The target was translation initiation factor IF-2 from Cyanophyceae, possibly a single domain of it: MTESDNQVPELIMVEGVIKRSQIGVGTWTLVGMGRTMEIFRAKPQEILQEGLRVRVTGRIRTDVMTAAMVGPVFEIESFQILK

The starting binder was a 126-residue nanobody (VHH): QVQLQESGGGLVAAGGSLRLSCAASGNTFSINRMGWYRQAPGKERELVASINLSGRTDYADSVKGRFTISRDNAKNTVYLAMASLKPEDTAVYYCAARTVASYDSSGRYSPPRDYWGQGTQVTVSS

Co-folded model of the target and the binder:
Amino acid sequence: MTESDNQVPELIMVEGVIKRSQIGVGTWTLVGMGRTMEIFRAKPQEILQEGLRVRVTGRIRTDVMTAAMVGPVFEIESFQILK
Amino acid sequence: QVQLQESGGGLVAAGGSLRLSCAASGNTFSINRMGWYRQAPGKERELVASINLSGRTDYADSVKGRFTISRDNAKNTVYLAMASLKPEDTAVYYCAARTVASYDSSGRYSPPRDYWGQGTQVTVSS
């Protein structure tokens, strides 16, 4: 259909669970895709709740470093909270 | 499943204007890119214009400066404003949408998919 945007990380959708890692002062993570991913800049704040089930769209950010070393960094662009 | 419904086609004199609309329904959360393709009799379907969620657009050279694509993300609707229409713009115009790749709660991967409308005829008389 249409041309993909080669110059940015691919936008993907992930269904998963929000969890707080206890590394350091606590790091918010998205558990999905069979892995644990750090939520970039802990945003959006609306979903930062232990155990919350979500569907998110966003991008894996390979161009950033963080101190938490939880796993890949995921930047969330939009979300739906699942019941 | 995504359903696309075009509207706004018709007959218009050369030099005239027309505005196409396409509403998406169903599982629209995963739609990233929407756009318009056209196909004239005996020709291959070609891209006219597309737009992604961030507003980045792409246009065929033959329509640049005359056609404008826009998108209302809240309504999951894409529009094509067509001005300075020429007889060579005569075609069936198809709305298209492309979903993002996804991973469900069990980790199952689904690739990007394209969805198509049924098409709306645009006829430009000389």
């Amino acid at each position: 259909m249409t041309e993909s945007d080669n110059q940015v990380p691919e936008l993907i959708m992930v269904e998963g669970v929000i969890k707080r890692s206890q590394i350091g002062v606590g790091t918010w993570t998205l558990v999905g895709m069979g892995r644990t991913m750090e939520i970039f800049r802990a945003k959006p704040q609306e979903i930062l709740q232990e155990g919350l089930r979500v569907r998110v769209t966003g991008r894996i950010r390979t161009d950033v470093m963080t101190a938490a070393m939880v796993g890949p960094v995921f930047e969330i662009e939009s979300f739906q909270i699942l019941k | 499943q995504v359903q696309l419904q075009e509207s706004g086609g018709g007959l218009v004199a050369a030099g005239g204007s027309l505005r196409l609309s396409c509403a998406a329904s169903g599982n629209t959360f995963s739609i990233n890119r929407m756009g318009w393709y056209r196909q004239a009799p005996g020709k291959e379907r070609e891209l006219v214009a597309s737009i992604n969620l961030s507003g980045r657009t792409d246009y065929a050279d033959s329509v640049k400066g005359r056609f404008t694509i826009s998108r209302d993300n809240a309504k999951n609707t894409v529009y094509l404003a067509m001005a300075s229409l020429k007889p060579e713009d005569t075609a069936v115009y198809y709305c298209a949408a492309r979903t993002v790749a996804s991973y469900d709660s069990s980790g199952r991967y689904s690739p990007p998919r394209d969805y198509w409308g049924q098409g709306t005829q645009v006829t430009v008389s000389s």

The site comprised the target's N-terminal loop, the strand from Ile12 to Glu15, Met33, and strand segments Arg55 to Thr57 and Glu77 to Gln80. The binder's CDR3 paired with the backbone of target Met13 and Glu15, CDR1 lay against the strands, and CDR2 and the framework met the N-terminal loop. Numbering is sequential along each chain and follows no antibody scheme. All structures and binding effects were computed rather than measured.

Each mutant was built on and compared with the current lead, initially the starting nanobody.

## Mutant 1: F29L

Leucine replaced Phe29 in CDR1, whose ring lay against target Met13, Arg55 to Thr57, and Ser78 to Gln80. The edit was computed to be strongly unfavorable. Leucine reached only Met13 and Arg55, although binder Ser30 also came to touch Met13. The smaller side chain probably could not cover this broad patch.

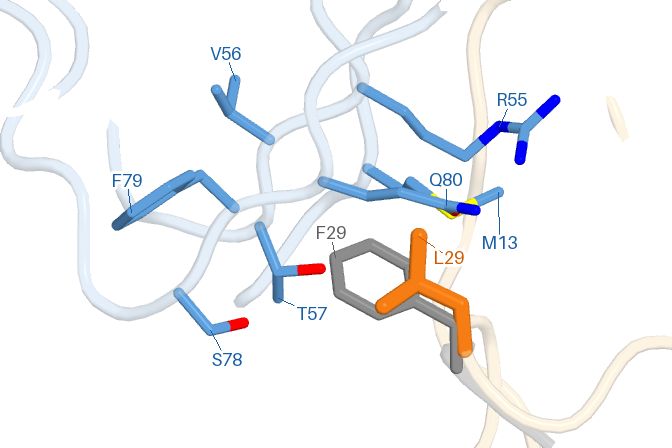
F29L with target Met13, Arg55 to Thr57, and Ser78 to Gln80, showing the old side chain in gray, the new in orange and the target in blue. The close-ups each come from a single predicted structure, whose polar contacts are dashed; the text follows the consensus of the predictions, so the two can differ.

## Mutant 2: D114L

Asp114 in CDR3, which touched target Met1 and hydrogen-bonded to its backbone, became leucine. The computed effect was unfavorable. Leucine still touched Met1, but the hydrogen bond disappeared, as did contacts from binder Phe29 to target Ser78 and binder Asn32 to target Leu11. Nonpolar packing apparently could not replace the polar interaction.

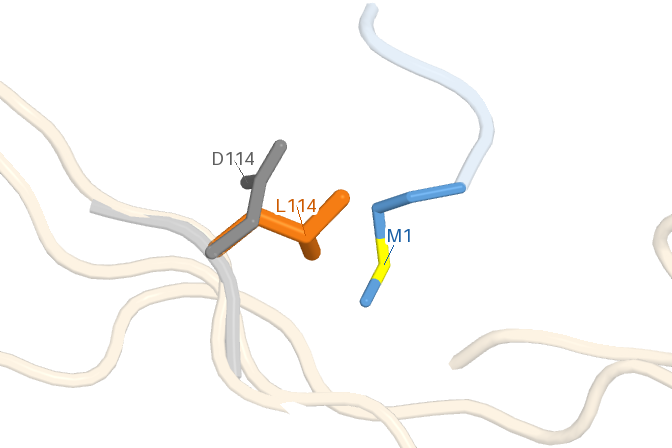
D114L beside target Met1.

## Mutant 3: S106P

Proline replaced Ser106, a CDR3 residue with no lasting target contact. This was computed to be unfavorable. Proline made no lasting contact either, so the contacts did not explain the result. Its restricted backbone may have suited the loop poorly.

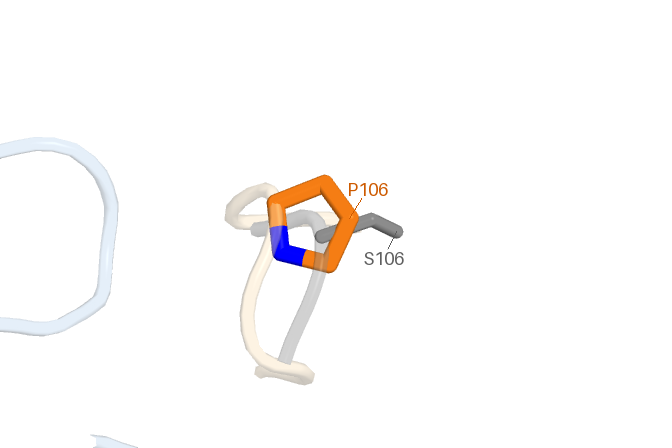
S106P, with no target residue near enough to be drawn.

## Mutant 4: A97W/V100K

Two CDR3 residues changed: Ala97, which grazed target Met1, and Val100, which rested on target Leu11, Ile12 and Met13. Together the edits were computed to be strongly unfavorable. Trp97 found no steady partner, while Lys100 left Leu11 and hydrogen-bonded to target Thr57. Binder Leu53 replaced Asn32 against Leu11. Tryptophan's bulk or a charge on a nonpolar patch could have been responsible.

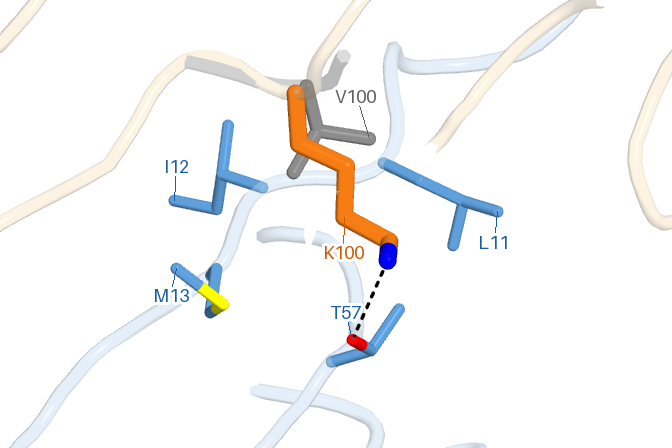
V100K with target Leu11, Ile12, Met13 and Thr57.

## Mutant 5: R33Y/D104A

Tyrosine replaced Arg33 in CDR1, which brushed target Met1 and Glu3, and alanine replaced Asp104 in CDR3, which brushed target Glu15. The computed outcome was strongly unfavorable. Tyr33 settled against Glu3, and Ala104 stayed at the margin of Glu15. Losing a positive charge near the acidic N-terminal loop may have mattered, but neither edit was tested alone.

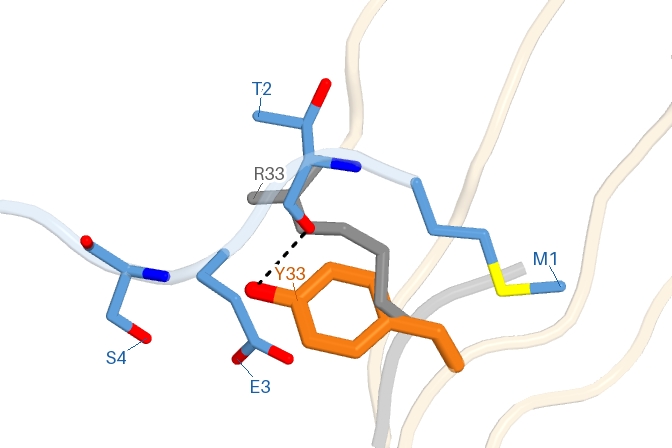
R33Y with target Met1, Thr2, Glu3 and Ser4.

## Mutant 6: Y103V

Tyr103 in CDR3 became valine. The tyrosine had leaned on target Ile12 and Met33 while its backbone paired with those of Met13 and Glu15. This edit was computed to be highly unfavorable, and the mutant could not be placed reliably on the target. The ring probably helped hold the backbone pairing in position.

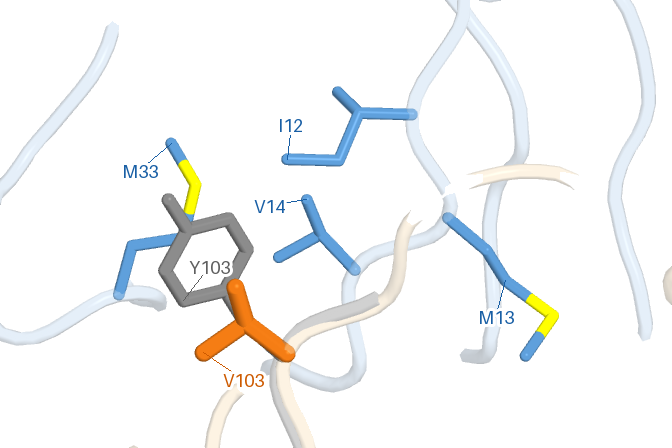
Y103V with target Ile12, Met13, Val14 and Met33.

## Mutant 7: F29Y/D114S

These edits added a hydroxyl to binder Phe29, which spanned the target's strands, and shortened binder Asp114, which held target Met1. The pair was computed to be unfavorable. Tyr29 retained only target Arg55 and Gln80, and Ser114 had no stable contact. The hydroxyl may have displaced the ring, although releasing Met1 could also explain the loss.

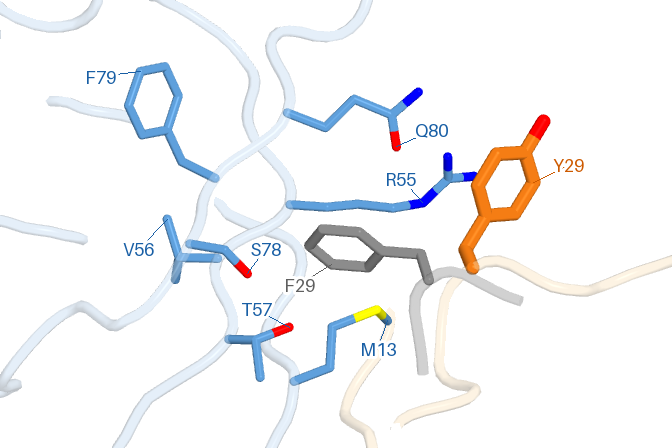
F29Y with target Met13, Arg55 to Thr57, and Ser78 to Gln80.

## Mutant 8: R98N/Y103D

In CDR3, asparagine replaced Arg98, which skimmed target Met1, and aspartate replaced Tyr103, which packed against target Ile12 and Met33 and paired with the strand. The result was computed to be strongly unfavorable. No reliable binding arrangement emerged. Removing the ring was a plausible cause, given Y103V, but R98N may have contributed.

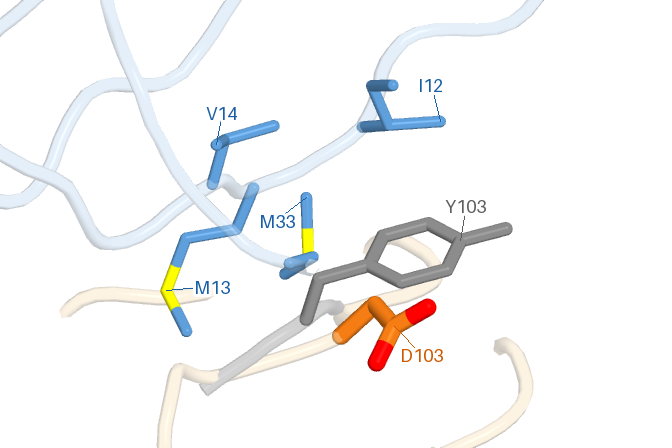
Y103D with target Ile12, Met13, Val14 and Met33.

## Mutant 9: R33K/D104Y

Binder Arg33, at the fringe of target Met1 and Glu3, became lysine, and binder Asp104, at the fringe of target Glu15, became tyrosine. This combination was computed to be favorable and became the current lead. Lys33 packed against Met1, Tyr104 lay across target Met13 and Glu15, and binder Ser105 gained another hydrogen bond to Glu15. Exchanging an acid near Glu15 for a ring probably added packing and eased repulsion, while lysine preserved the charge at position 33. The credit belonged to the pair.

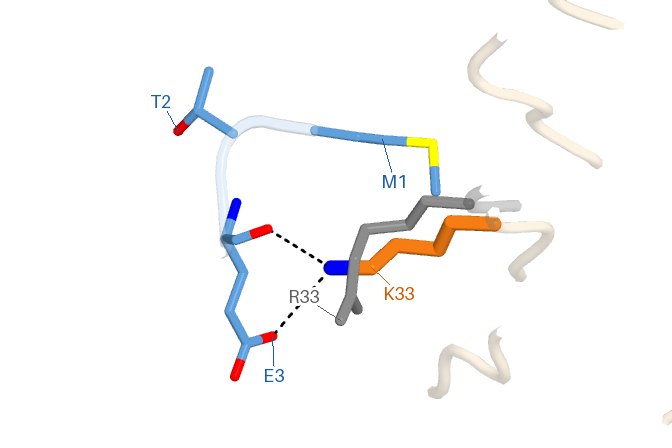
R33K with target Met1, Thr2 and Glu3.

## Mutant 10: S102L

Leucine replaced Ser102, which touched target Met13 from between two strand-pairing CDR3 residues. The edit was computed to be strongly unfavorable. The model gave no trustworthy placement, so new contacts could not be assigned. A larger side chain may have crowded the closely paired backbones.

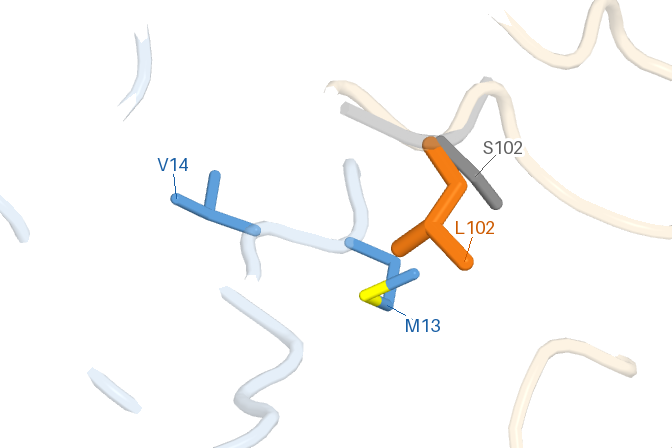
S102L laid onto the earlier design's pose, with target Met13 and Val14.

## Mutant 11: R98V/S102L

In the current lead, binder Arg98 touched target Met1 and hydrogen-bonded to its backbone, while binder Ser102 touched target Met13. Changing them to valine and leucine was computed to be highly unfavorable. Val98 released Met1. Leu102 kept Met13, but the binder shifted, and its Phe29 lost target Val56, Thr57 and Ser78. This fitted crowding at position 102, possibly compounded by the loss at Met1.

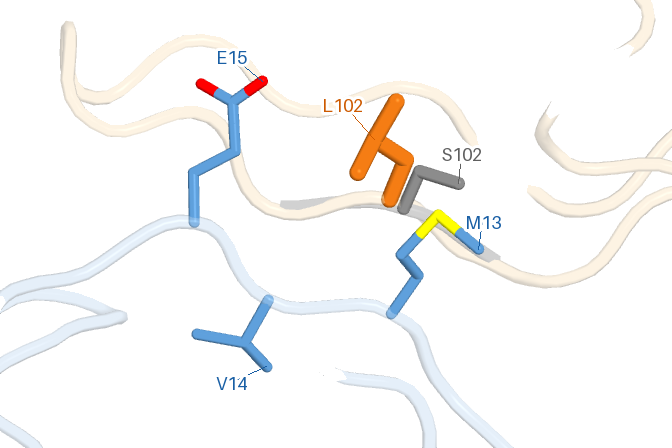
S102L with target Met13, Val14 and Glu15.

## Mutant 12: L53R

Arginine replaced Leu53 in CDR2, which only grazed target Leu11. Computed to be favorable, the edit joined R33K/D104Y in the current lead. Binder Arg53 formed a salt bridge with target Glu77 and a hydrogen bond to Ser78. Two starting interactions also returned: binder Tyr37 bonded to the backbone of target Thr2, and binder Arg56 paired with target Asp5. The long, positive side chain probably helped by reaching polar partners that leucine could not use.

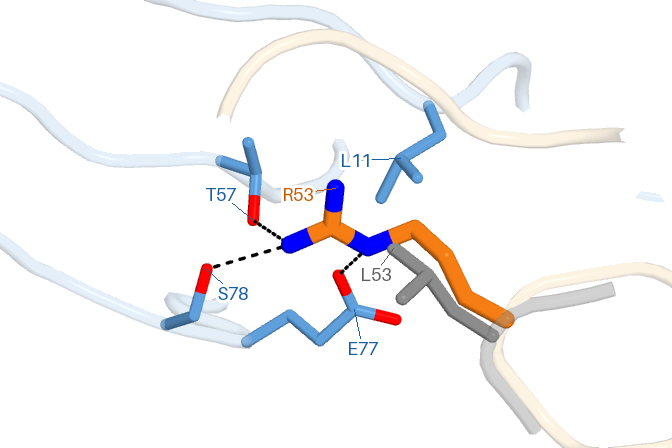
L53R with target Leu11, Thr57, Glu77 and Ser78.

## Mutant 13: S102L/S105M

Two CDR3 serines changed: Ser102, against target Met13, and Ser105, which hydrogen-bonded to target Glu15 through both backbone and side chain. The computed effect was strongly unfavorable. Met105 kept the backbone bond and touched the target's Glu15, Gly16, Val17 and Arg53. Leu102 still touched Met13, but binder Tyr104 lost that contact, and binder Phe29 lost target Val56 and Thr57. Leu102 was the likelier cause, given its effect alone, leaving methionine's value uncertain.

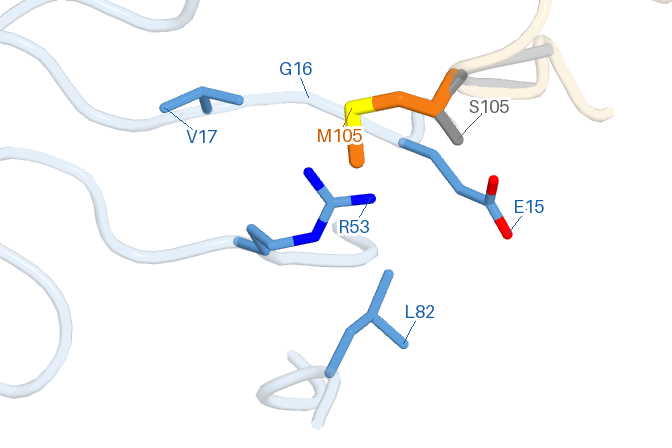
S105M with target Glu15, Gly16, Val17, Arg53 and Leu82.

## Mutant 14: Y103L/Y104F

In CDR3, leucine replaced Tyr103, which rested on target Ile12 and Met33, and phenylalanine replaced Tyr104, which covered target Met13 and Glu15. The mutant was computed to be unfavorable. Leu103 preserved the backbone pairing but traded its packing partners for target Val14. Phe104 kept its contacts and added a backbone hydrogen bond to target Arg35. Gains here and elsewhere apparently failed to offset losing the ring at 103, although the edits were not separated.

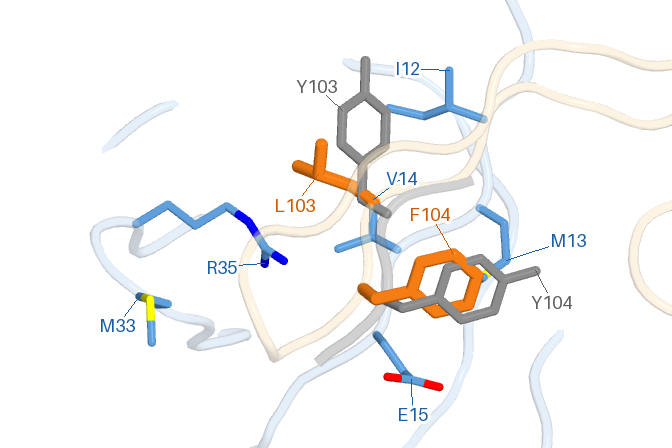
Y103L/Y104F with target Ile12 to Glu15, Met33 and Arg35.

## Mutant 15: V100M

Val100 in CDR3, seated on target Leu11, Ile12 and Met13, became methionine. The edit was computed to be roughly neutral and was not kept. Met100 retained those partners and reached target Thr57, while binder Arg53 gained contact with Leu11. The position seemed to accept a longer nonpolar side chain without benefiting from it.

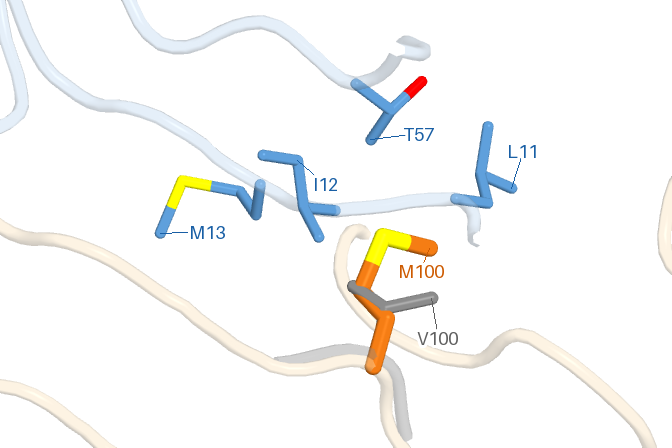
V100M with target Leu11, Ile12, Met13 and Thr57.

## Mutant 16: F29E/R56H

Glutamate replaced binder Phe29, which bridged the target's strands, and histidine replaced Arg56 in CDR2, the salt-bridge partner of target Asp5. These edits were computed to be strongly unfavorable. Neither new residue held a steady contact. Glutamate was probably a poor substitute for a broad nonpolar ring, and histidine, shorter and mostly uncharged, for arginine. Their separate costs were unknown.

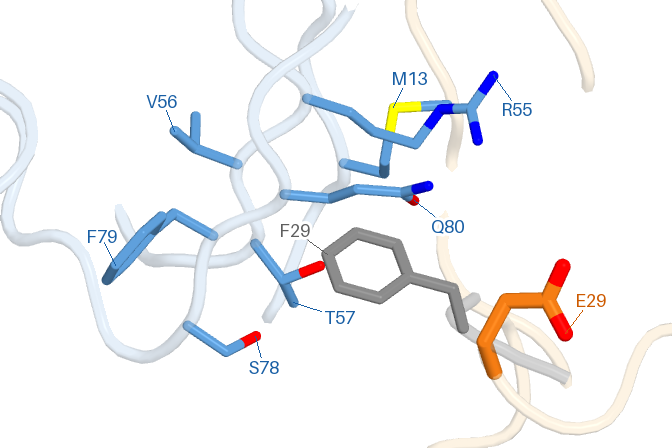
F29E with target Met13, Arg55 to Thr57, and Ser78 to Gln80.

## Mutant 17: A101G

Glycine replaced Ala101 in CDR3, whose backbone paired with that of target Met13. The computed effect was negligible, and the current lead stayed. Gly101 kept the hydrogen bond, although binder Asn32 lost target Leu11. The methyl group probably mattered little because this interaction ran through the backbone.

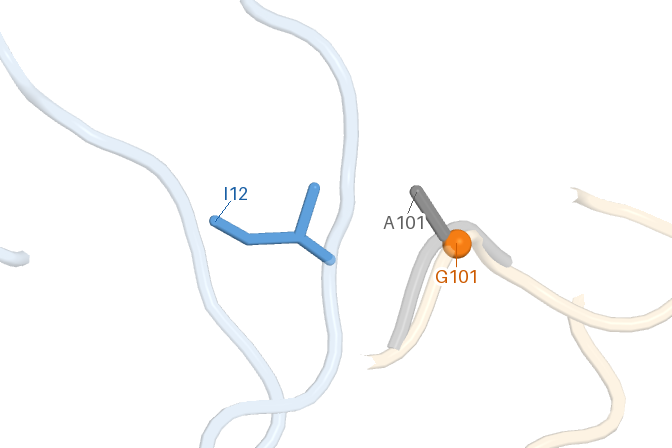
A101G beside target Ile12.

## Mutant 18: Y104G

Tyr104 in CDR3, lying over target Met13 and Glu15, became glycine. Removing the side chain was computed to be strongly unfavorable. Binder Gly104 and Ser105 formed backbone bonds with target Met33, and Ser105 exchanged its earlier bonds to Glu15 for a backbone pairing. Binder Tyr37 also lost its bond to target Thr2. The new bonds apparently could not compensate for lost ring packing and a more flexible loop.

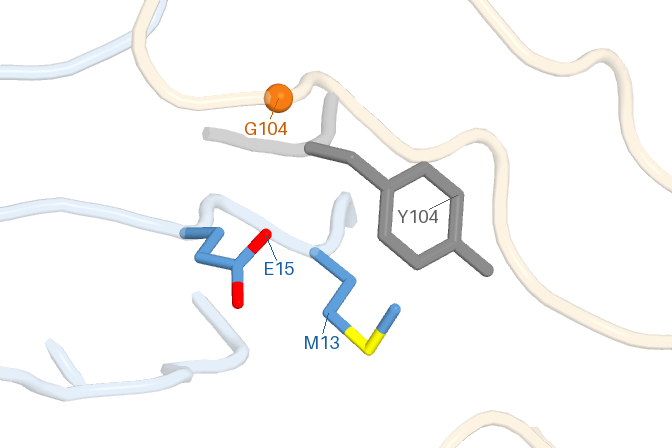
Y104G with target Met13 and Glu15.

## The final design and the target's preferences

The best design carried R33K/L53R/D104Y. It was computed to be far more favorable than the start, with a confidently predicted interface.

Its sequence was: QVQLQESGGGLVAAGGSLRLSCAASGNTFSINKMGWYRQAPGKERELVASINRSGRTDYADSVKGRFTISRDNAKNTVYLAMASLKPEDTAVYYCAARTVASYYSSGRYSPPRDYWGQGTQVTVSS

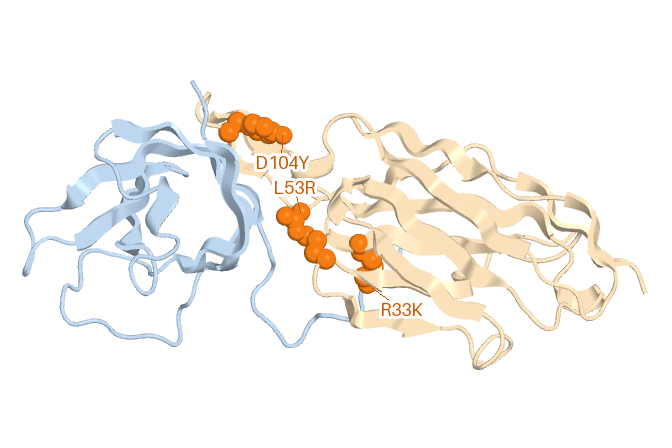
The final complex, with the target in pale blue, the binder in pale orange, and side chains differing from the start as orange spheres.

The predictions favored a binder whose CDR3 paired with the backbone of target Met13 and Glu15 through positions 101 and 103. Along that loop they favored nonpolar valine or methionine at 100, small residues at 101 and 102, tyrosine at 103 against target Ile12 and Met33, and an aromatic ring at 104 over Met13 and Glu15. Phenylalanine at binder position 29 covered the neighboring strands.

Around this core, the preferred design placed arginines at 53 and 56 opposite target Glu77 and Asp5, bonded Ser105 to target Glu15, and held the target's N-terminus with Lys33, Tyr37, Arg98 and Asp114. The predictions argued against shrinking Phe29 or Tyr103, glycine at 104, leucine at 102 or 114, and proline at 106. Charges at 29, 100 and 103 also looked unsuitable, although these appeared only alongside other edits.